Designing a minibinder against a ChrR-like cupin protein

Our target is a ChrR-like cupin domain-containing protein from Pseudomonadota.

Target sequence: MAPAAGVSPPAECAWRFCVNPRHHPASDWLLALGAGTLDEAQAAVVAAHAEWCPDCRAKVDCAEAIGGAMLASLPPSAMSAGAFARFLQRMAAADNLREQGSAAPLNGFAHSGLPLSLAKIVPHGIDVLPWKRLAPGVRGVRLPIHSRHGIQLCLFEAEPGAVFDSHTHGGSEMSLVLRGAYHVNGLRFGPGDSEDSEPGSRHMAVADPEEGCLCVAFIEGANRPDGILARLLQPFKGL

Starting binder sequence: PRTIEQVLSSAHQLVEELVREDDDRALVRLQLILPVLRALARQTGNPEAREFYRAVRDYVREKLRERRRRRRRR

Backbone model:
């Protein structure tokens, strides 16, 4: 069979090709996801990326294998009743939490086209959420999760070509593109791409001129009325 | 072959050493073993294994939060 002239992939295959992340969370976020040590807002974003990124999912799985090998390489020892009890007492003095809660579901896409970890937070879809206008062509909304330590989970959506910024207020921030794309500093972030920001950084981004952008982000300490994302956390007059 | 009790005892020793070391590498290693501790707690249904897993998890969570706060000082 001789090769034919250029052939575009089918629509279903193009959807899968559009979810091919090129920008990933730093390894420490992936390690913490697997360990179950992220706050709920952080876990939602990092888990959503890992649902759509086989490479990052593999890194999380590999970390578990390494931990198993570390334990298997230790000399066997009989369990000491006193040693185990003493350890529990020391740990109890540091923390009295009795619940668990981490780890989003693995694999697959929700019926809505969202990662499963996000779809469960918005069971009625995103259109019914109490969106607020943040700037011309840009809207945002805080998602209803049980957040601790001032870390919030937000969606924002920008119309094609809209300009928006985000910056940290001394805490960590990570965004994940769900649909469309945005461009910043000559880089394109498309579906599944994540961008983690250093504390105190500021970004001016432009939503893709054809597709716009829908993103989710966790934001720690965003209580300043500077720029677009800060408005999600402050009272606003009018639109 | 190791029994569940031998694995838990070895994990306890390792965790004590890592908590005593209290550096970035120890924190990475604690995070690497947490999924195994979680699996052991689930497989055994043992209350001590579950409490051990939770104690290590909660300790690591707090240490990670402290380190992220320190990075803000750049």
């Amino acid at each position: 069979m001789a090769p034919a002239a250029g052939v575009s992939p089918p629509a279903e295959c193009a959807w899968r090709f559009c979810v091919n992340p090129r920008h990933h969370p730093a390894s420490d976020w992936l390690l913490a996801l697997g360990a179950g040590t992220l706050d709920e807002a952080q876990a939602a974003v990092v888990a959503a990326h890992a649902e759509w990124c086989p490479d990052c999912r593999a890194k999380v799985d590999c970390a578990e294998a390494i931990g198993g090998a570390m334990l298997a390489s230790l000399p066997p020892s009989a369990m000491s009743a006193g040693a185990f009890a003493r350890f529990l007492q020391r740990m109890a003095a540091a923390d009295n939490l009795r619940e668990q809660g981490s780890a989003a579901p693995l694999n697959g896409f929700a019926h809505s086209g969202l990662p499963l970890s996000l779809a469960k937070i918005v069971p009625h879809g995103i259109d019914v959420l109490p969106w607020k206008r943040l700037a011309p062509g840009v809207r945002g909304v805080r998602l209803p999760i049980h957040s601790r330590h001032g870390i919030q989970l937000c969606l924002f959506e920008a119309e094609p070509g809209a300009v928006f910024d985000s910056h940290t207020h001394g805490g960590s921030e990570m965004s994940l593109v769900l649909r469309g794309a945005y461009h910043v500093n000559g880089l394109r972030f498309g579906p599944g791409d994540s961008e983690d920001s250093e504390p105190g950084s500021r970004h001016m981004a432009v939503a893709d001129p054809e597709e716009g952008c829908l993103c989710v982000a966790f934001i720690e300490g965003a209580n300043r009325p500077d720029g677009i994302l800060a408005r999600l956390l402050q009272p606003f007059k009018g639109l | 072959p190791r029994t569940i009790e031998q694995v838990l005892s070895s994990a306890h020793q390792l965790v004590e050493e890592l908590v005593r070391e209290d550096d970035d590498r120890a924190l990475v290693r604690l995070q690497l073993i947490l999924p195994v501790l979680r699996a052991l707690a689930r497989q055994t249904g043992n209350p001590e294994a579950r409490e051990f897993y939770r104690a290590v998890r909660d300790y690591v969570r707090e240490k990670l939060r402290e380190r992220r706060r320190r990075r803000r000082r750049r």

Every structure and outcome here comes from computer prediction, not from measurement at the bench.

We begin with A55M, in the binder's third helix, and the ranking is essentially unchanged. Ala55 only grazes the target's Met91, and the longer methionine finds no lasting partner. The binder shifts, and its His12 and Phe52 lose contact with the target's Phe84. We keep the starting design.

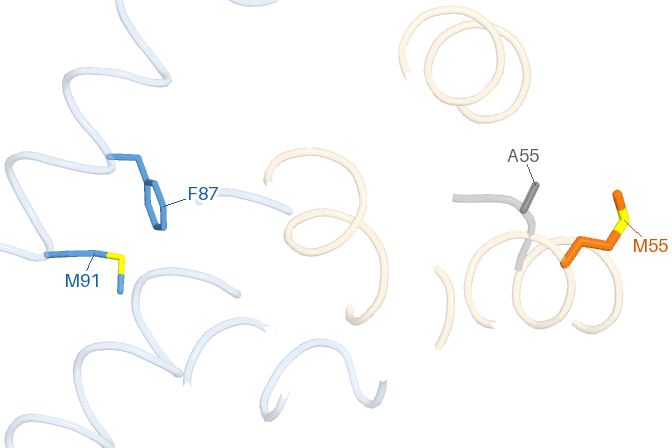
A55M near target Phe87 and Met91, with the old side chain gray, the new one orange and target residues blue. These views use one predicted model apiece and draw its polar contacts as dashes; only those that persist from model to model count as bonds in the text.

Next comes A39K, in the second helix, and it ranks higher. Alanine has no steady contact here, while lysine just reaches the target's Glu64. The touch is light, but a positive charge near that carboxylate plausibly helps. This becomes the best design so far.

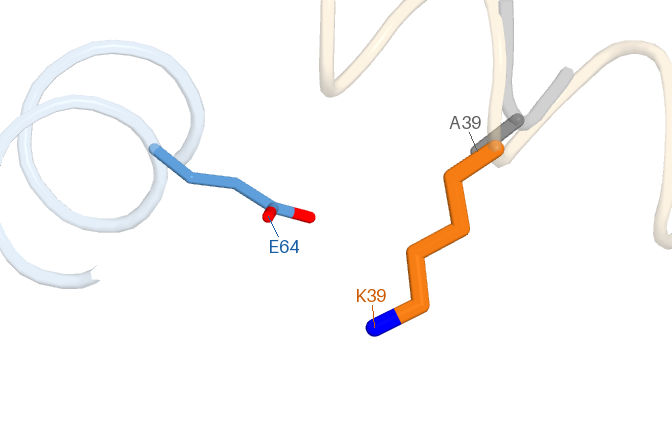
A39K beside target Glu64.

With L32W, predicted binding is far weaker. Leu32, in the second helix, nestles against the target's Leu31, Ala63, Ile66 and Met70. With tryptophan the binder has no reliable placement, so we can only infer that the broad double ring fits this greasy patch badly. Leucine stays.

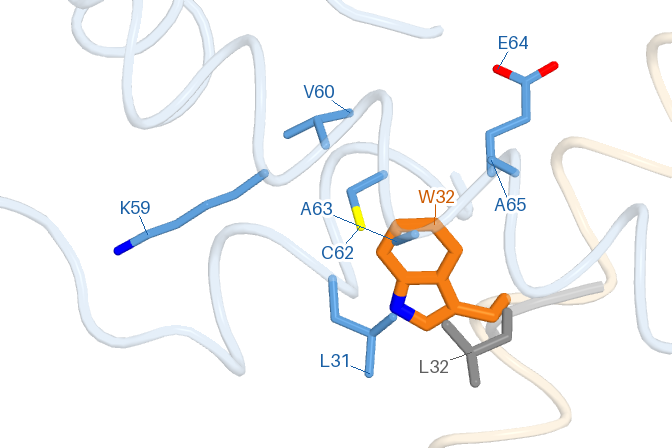
L32W laid onto the earlier design's pose, with target residues including Leu31, Ala63 and Glu64.

The mutant combining Q31F, L32I and K39R is strongly disfavored by the calculation. All three sit in the second helix, where Gln31 lies against the target's Leu31 and Ala35, Leu32 covers the greasy patch, and Lys39 approaches target Glu64. No trustworthy complex emerges. Added bulk at 31 or altered branching at 32 might disturb the fit, but we cannot separate the swaps.

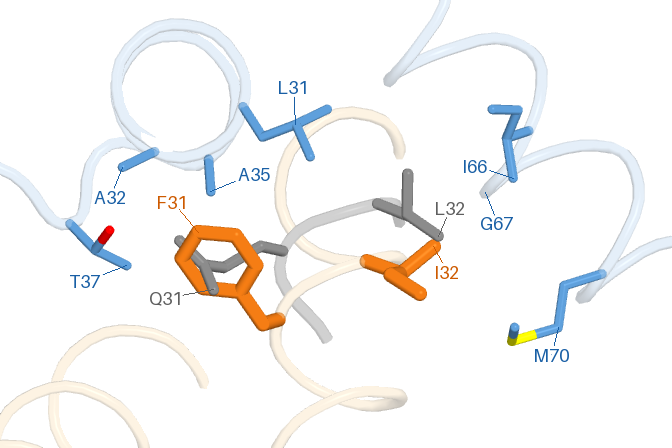
L32I and Q31F among target residues including Leu31, Ala35, Ile66 and Met70.

Now E51D, in the third helix, gives a large predicted loss. Glu51 rests against the target's Leu88, and with aspartate the binding arrangement becomes uncertain. The charge is the same, so perhaps the shorter chain loses that packing, or its poorer helix-forming tendency matters. The one contact hardly explains so large a drop.

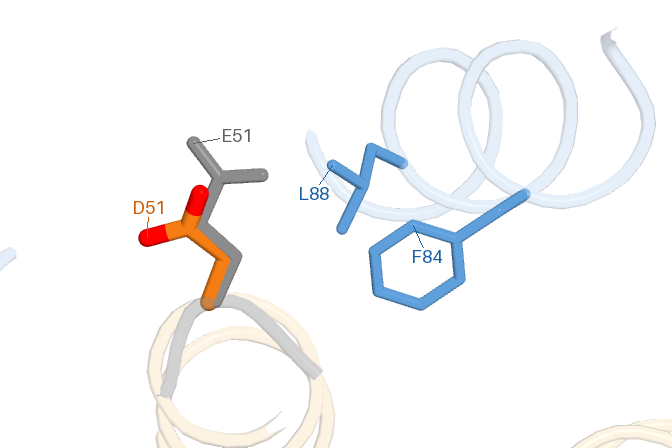
E51D laid onto the earlier design's pose, near target Phe84 and Leu88.

Further along that helix, R65E ranks about level with the best design so far. Arginine leans on the target's His149, and glutamate hydrogen-bonds to it instead. One interaction may compensate for the other, suggesting that this spot accepts either charge. We keep arginine.

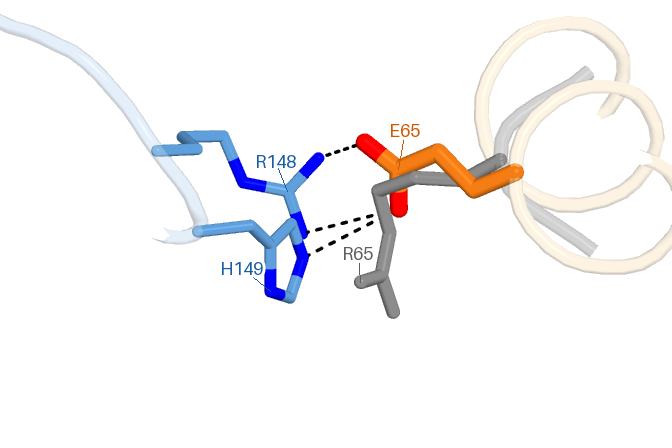
R65E near target Arg148 and His149.

The mutant with S9T, V28W and R54D, one swap in each helix, ranks lower. Threonine presses on the target's Ser77 and Met79, which serine only brushes. Tryptophan meets target Leu31, as valine does, and position 54 has no regular partner either way. The binder's Arg57 also gains contact with target Gly36. These contacts do not account for the loss, and we drop the mutant.

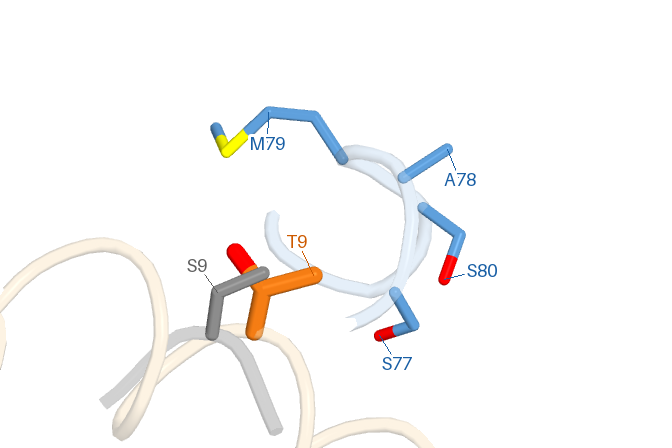
S9T beside target Ser77, Ala78, Met79 and Ser80.

Together, L8A, I33R and K39E are computed to be highly unfavorable, with no dependable docking. Leu8, in the first helix, has no steady target contact, though it might support the fold. Ile33 sits against the target's Met70 and Leu71, an awkward home for charged arginine. Glutamate at 39 would bring a like charge toward target Glu64. Any of these could contribute.

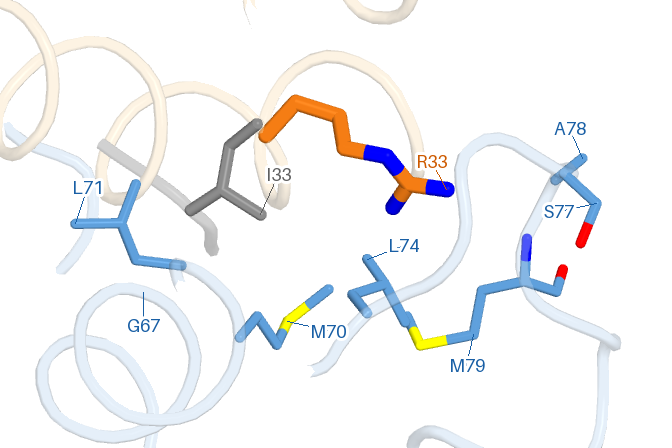
I33R with target residues including Gly67, Met70 and Leu71.

Combining L32Q, L34F and Y59F also ranks far lower, and leaves the binder's position unresolved. Glutamine would put a polar amide on the greasy patch under Leu32. Phenylalanine adds bulk where Leu34 meets the target's Ala35, and the third-helix swap strips the hydroxyl from Tyr59, which lies on target Met91. Burying the amide is a plausible cost, but it is not tested alone.

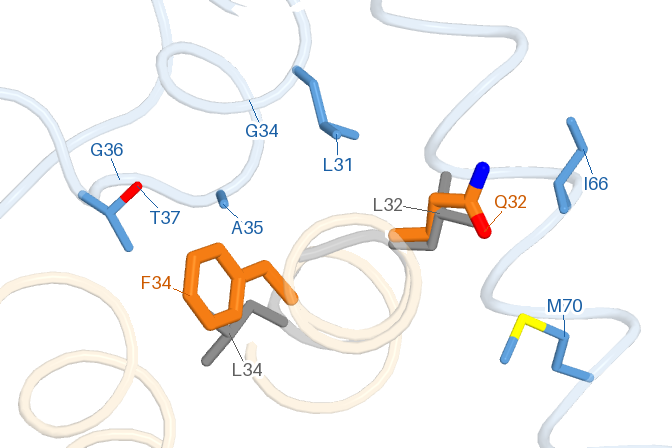
L32Q and L34F laid onto the earlier design's pose, with target residues including Leu31, Ala35, Ile66 and Met70.

The single swap P35A, in the second helix, brings a predicted gain. Proline touches the target's Ala35 and Glu64, and alanine keeps only Glu64. Yet the binder's Arg38 and Tyr53 gain hydrogen bonds to the target backbone at Leu33 and Ala35, respectively. Its Arg57 meets target Gly36, although its Ile33 leaves target Leu71. Proline cannot donate a helical hydrogen bond, so replacing it may let the helix settle better. This is now the best design so far.

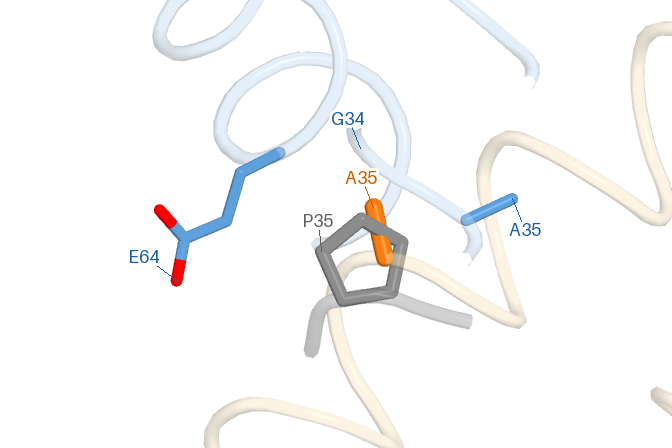
P35A near target Gly34, Ala35 and Glu64.

With S9T, E16Y and R61N, predicted binding is weaker. In the first helix, threonine loses serine's hydrogen bond to the target's Ser77 backbone, and neither residue at 16 holds a contact. In the third, asparagine still touches target Thr37 but lacks arginine's bond to the Gly36 backbone. The binder shifts, and its Arg57 leaves target Gly36 too. These losses may add up, and we move on without the swaps.

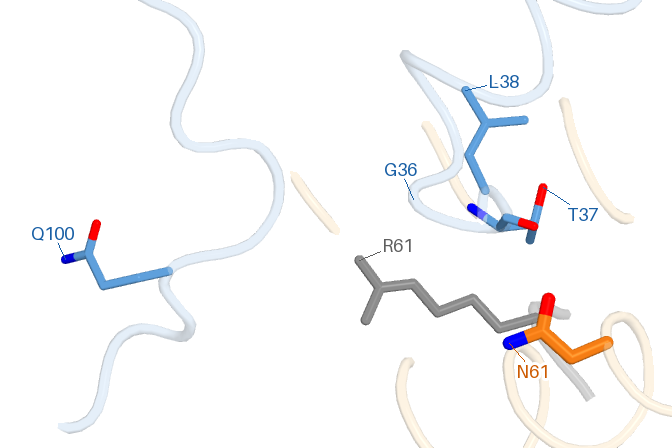
R61N near target Gly36, Thr37 and Leu38.

R38K, in the second helix, makes no clear difference to the ranking. Arginine hydrogen-bonds to the target backbone at Leu33 and Gly34, whereas lysine keeps only the Leu33 bond. That seems to suffice, but with nothing gained, arginine stays.

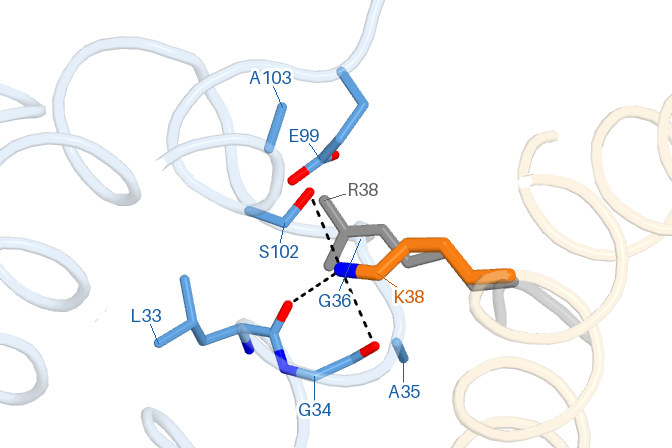
R38K beside target Leu33, Gly34, Ala35 and Gly36.

R2A, in the binder's opening loop, is likewise computed to be about neutral. Arginine's hydrogen bonds to the target backbone at Leu71 and Leu74 disappear, and alanine replaces them with nothing. Such bonds from a loop may be worth little more than those to water. Again we keep arginine.

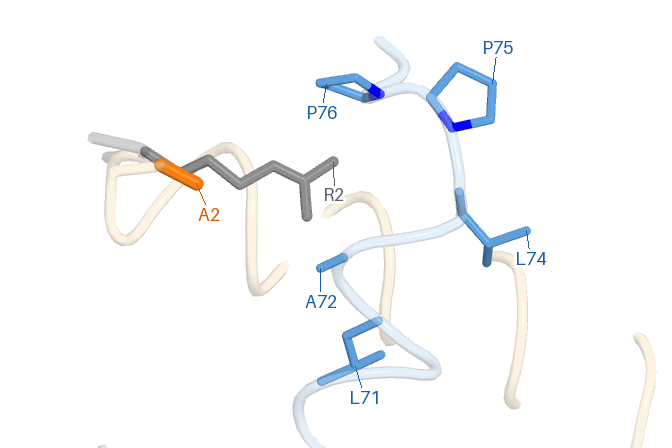
R2A near target Leu71, Ala72 and Leu74.

The mutant carrying H12M, L32Y and R61K is favored by the calculation. In the first helix, His12 only skims the target's Phe84, while flexible, nonpolar methionine settles against Met79, Ala83 and Phe87. Tyr32 covers the same target residues as leucine, so tryptophan's trouble may lie in its particular shape. Lys61 keeps target Thr37 but gives up the bond to Gly36.

Elsewhere, binder Glu16 reaches target Phe87, binder Ala35 reaches target Ala63, and binder Val36 reaches target Gly68, while binder Val28 leaves target Leu31. Methionine's packing is a tempting explanation, but the gain belongs to the three swaps together. We carry them all forward.

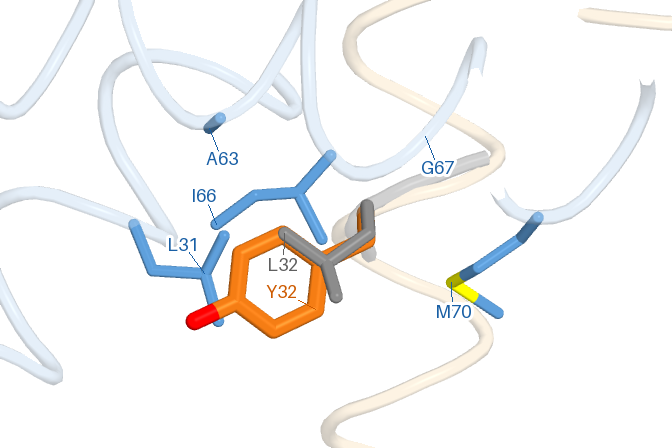
L32Y against target Leu31, Ala63, Ile66, Gly67 and Met70.

With Q6E, V36A and R54L, the ranking stays roughly where it is. Position 6, in the first helix, trades packing on the target's Pro76 for a glancing touch on Ser77. Shrinking Val36 keeps target Gly67 but loses Gly68 and Leu71, and position 54 remains without a partner. Binder Ser9 and Ser10 gain hydrogen bonds to the target backbone, perhaps offsetting the lost packing. We do not adopt this mutant.

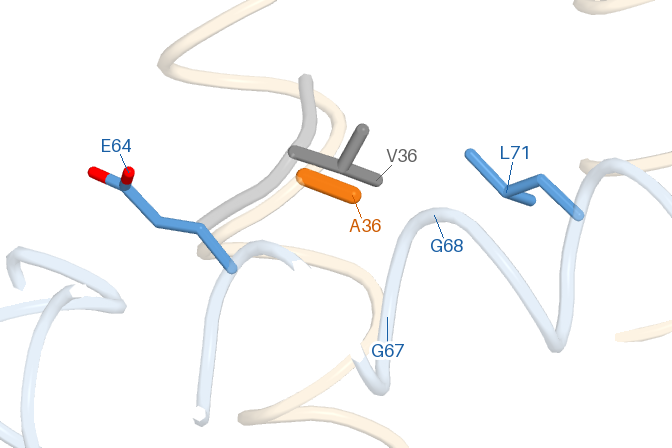
V36A near target Glu64, Gly67, Gly68 and Leu71.

The best design overall therefore carries A39K, P35A, H12M, L32Y and R61K. It ranks far higher than the start, and its interface is predicted with confidence.

Final binder sequence: PRTIEQVLSSAMQLVEELVREDDDRALVRLQYILAVLRKLARQTGNPEAREFYRAVRDYVKEKLRERRRRRRRR

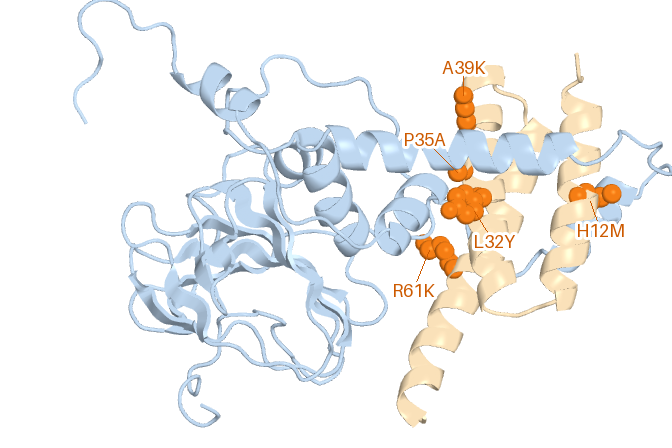
The whole final complex, with the target pale blue, the binder pale orange and the changed side chains as orange spheres.

So what does this target want? The predictions favor hydrophobic cover on two surfaces. On the target's Leu31, Ala63, Ile66 and Met70, binder position 32 takes leucine or, alongside other swaps, tyrosine, with Ile33 next door on target Met70. Around the target's Met79, Phe84, Phe87 and Met91, the final design uses Met12, Val15, Phe52 and Tyr59, with glutamate's full length at 51 against target Leu88.

They also favor alanine over proline at binder position 35, and lysine at 39, which ends up in a salt bridge with target Glu64. Polar contacts look more negotiable at binder positions 2, 38 and 65. The clearest swaps to avoid are tryptophan at 32 and aspartate at 51. Glutamine at 32, arginine at 33, glutamate at 39 and threonine at 9 deserve caution, though each is disfavored only in combination with other swaps.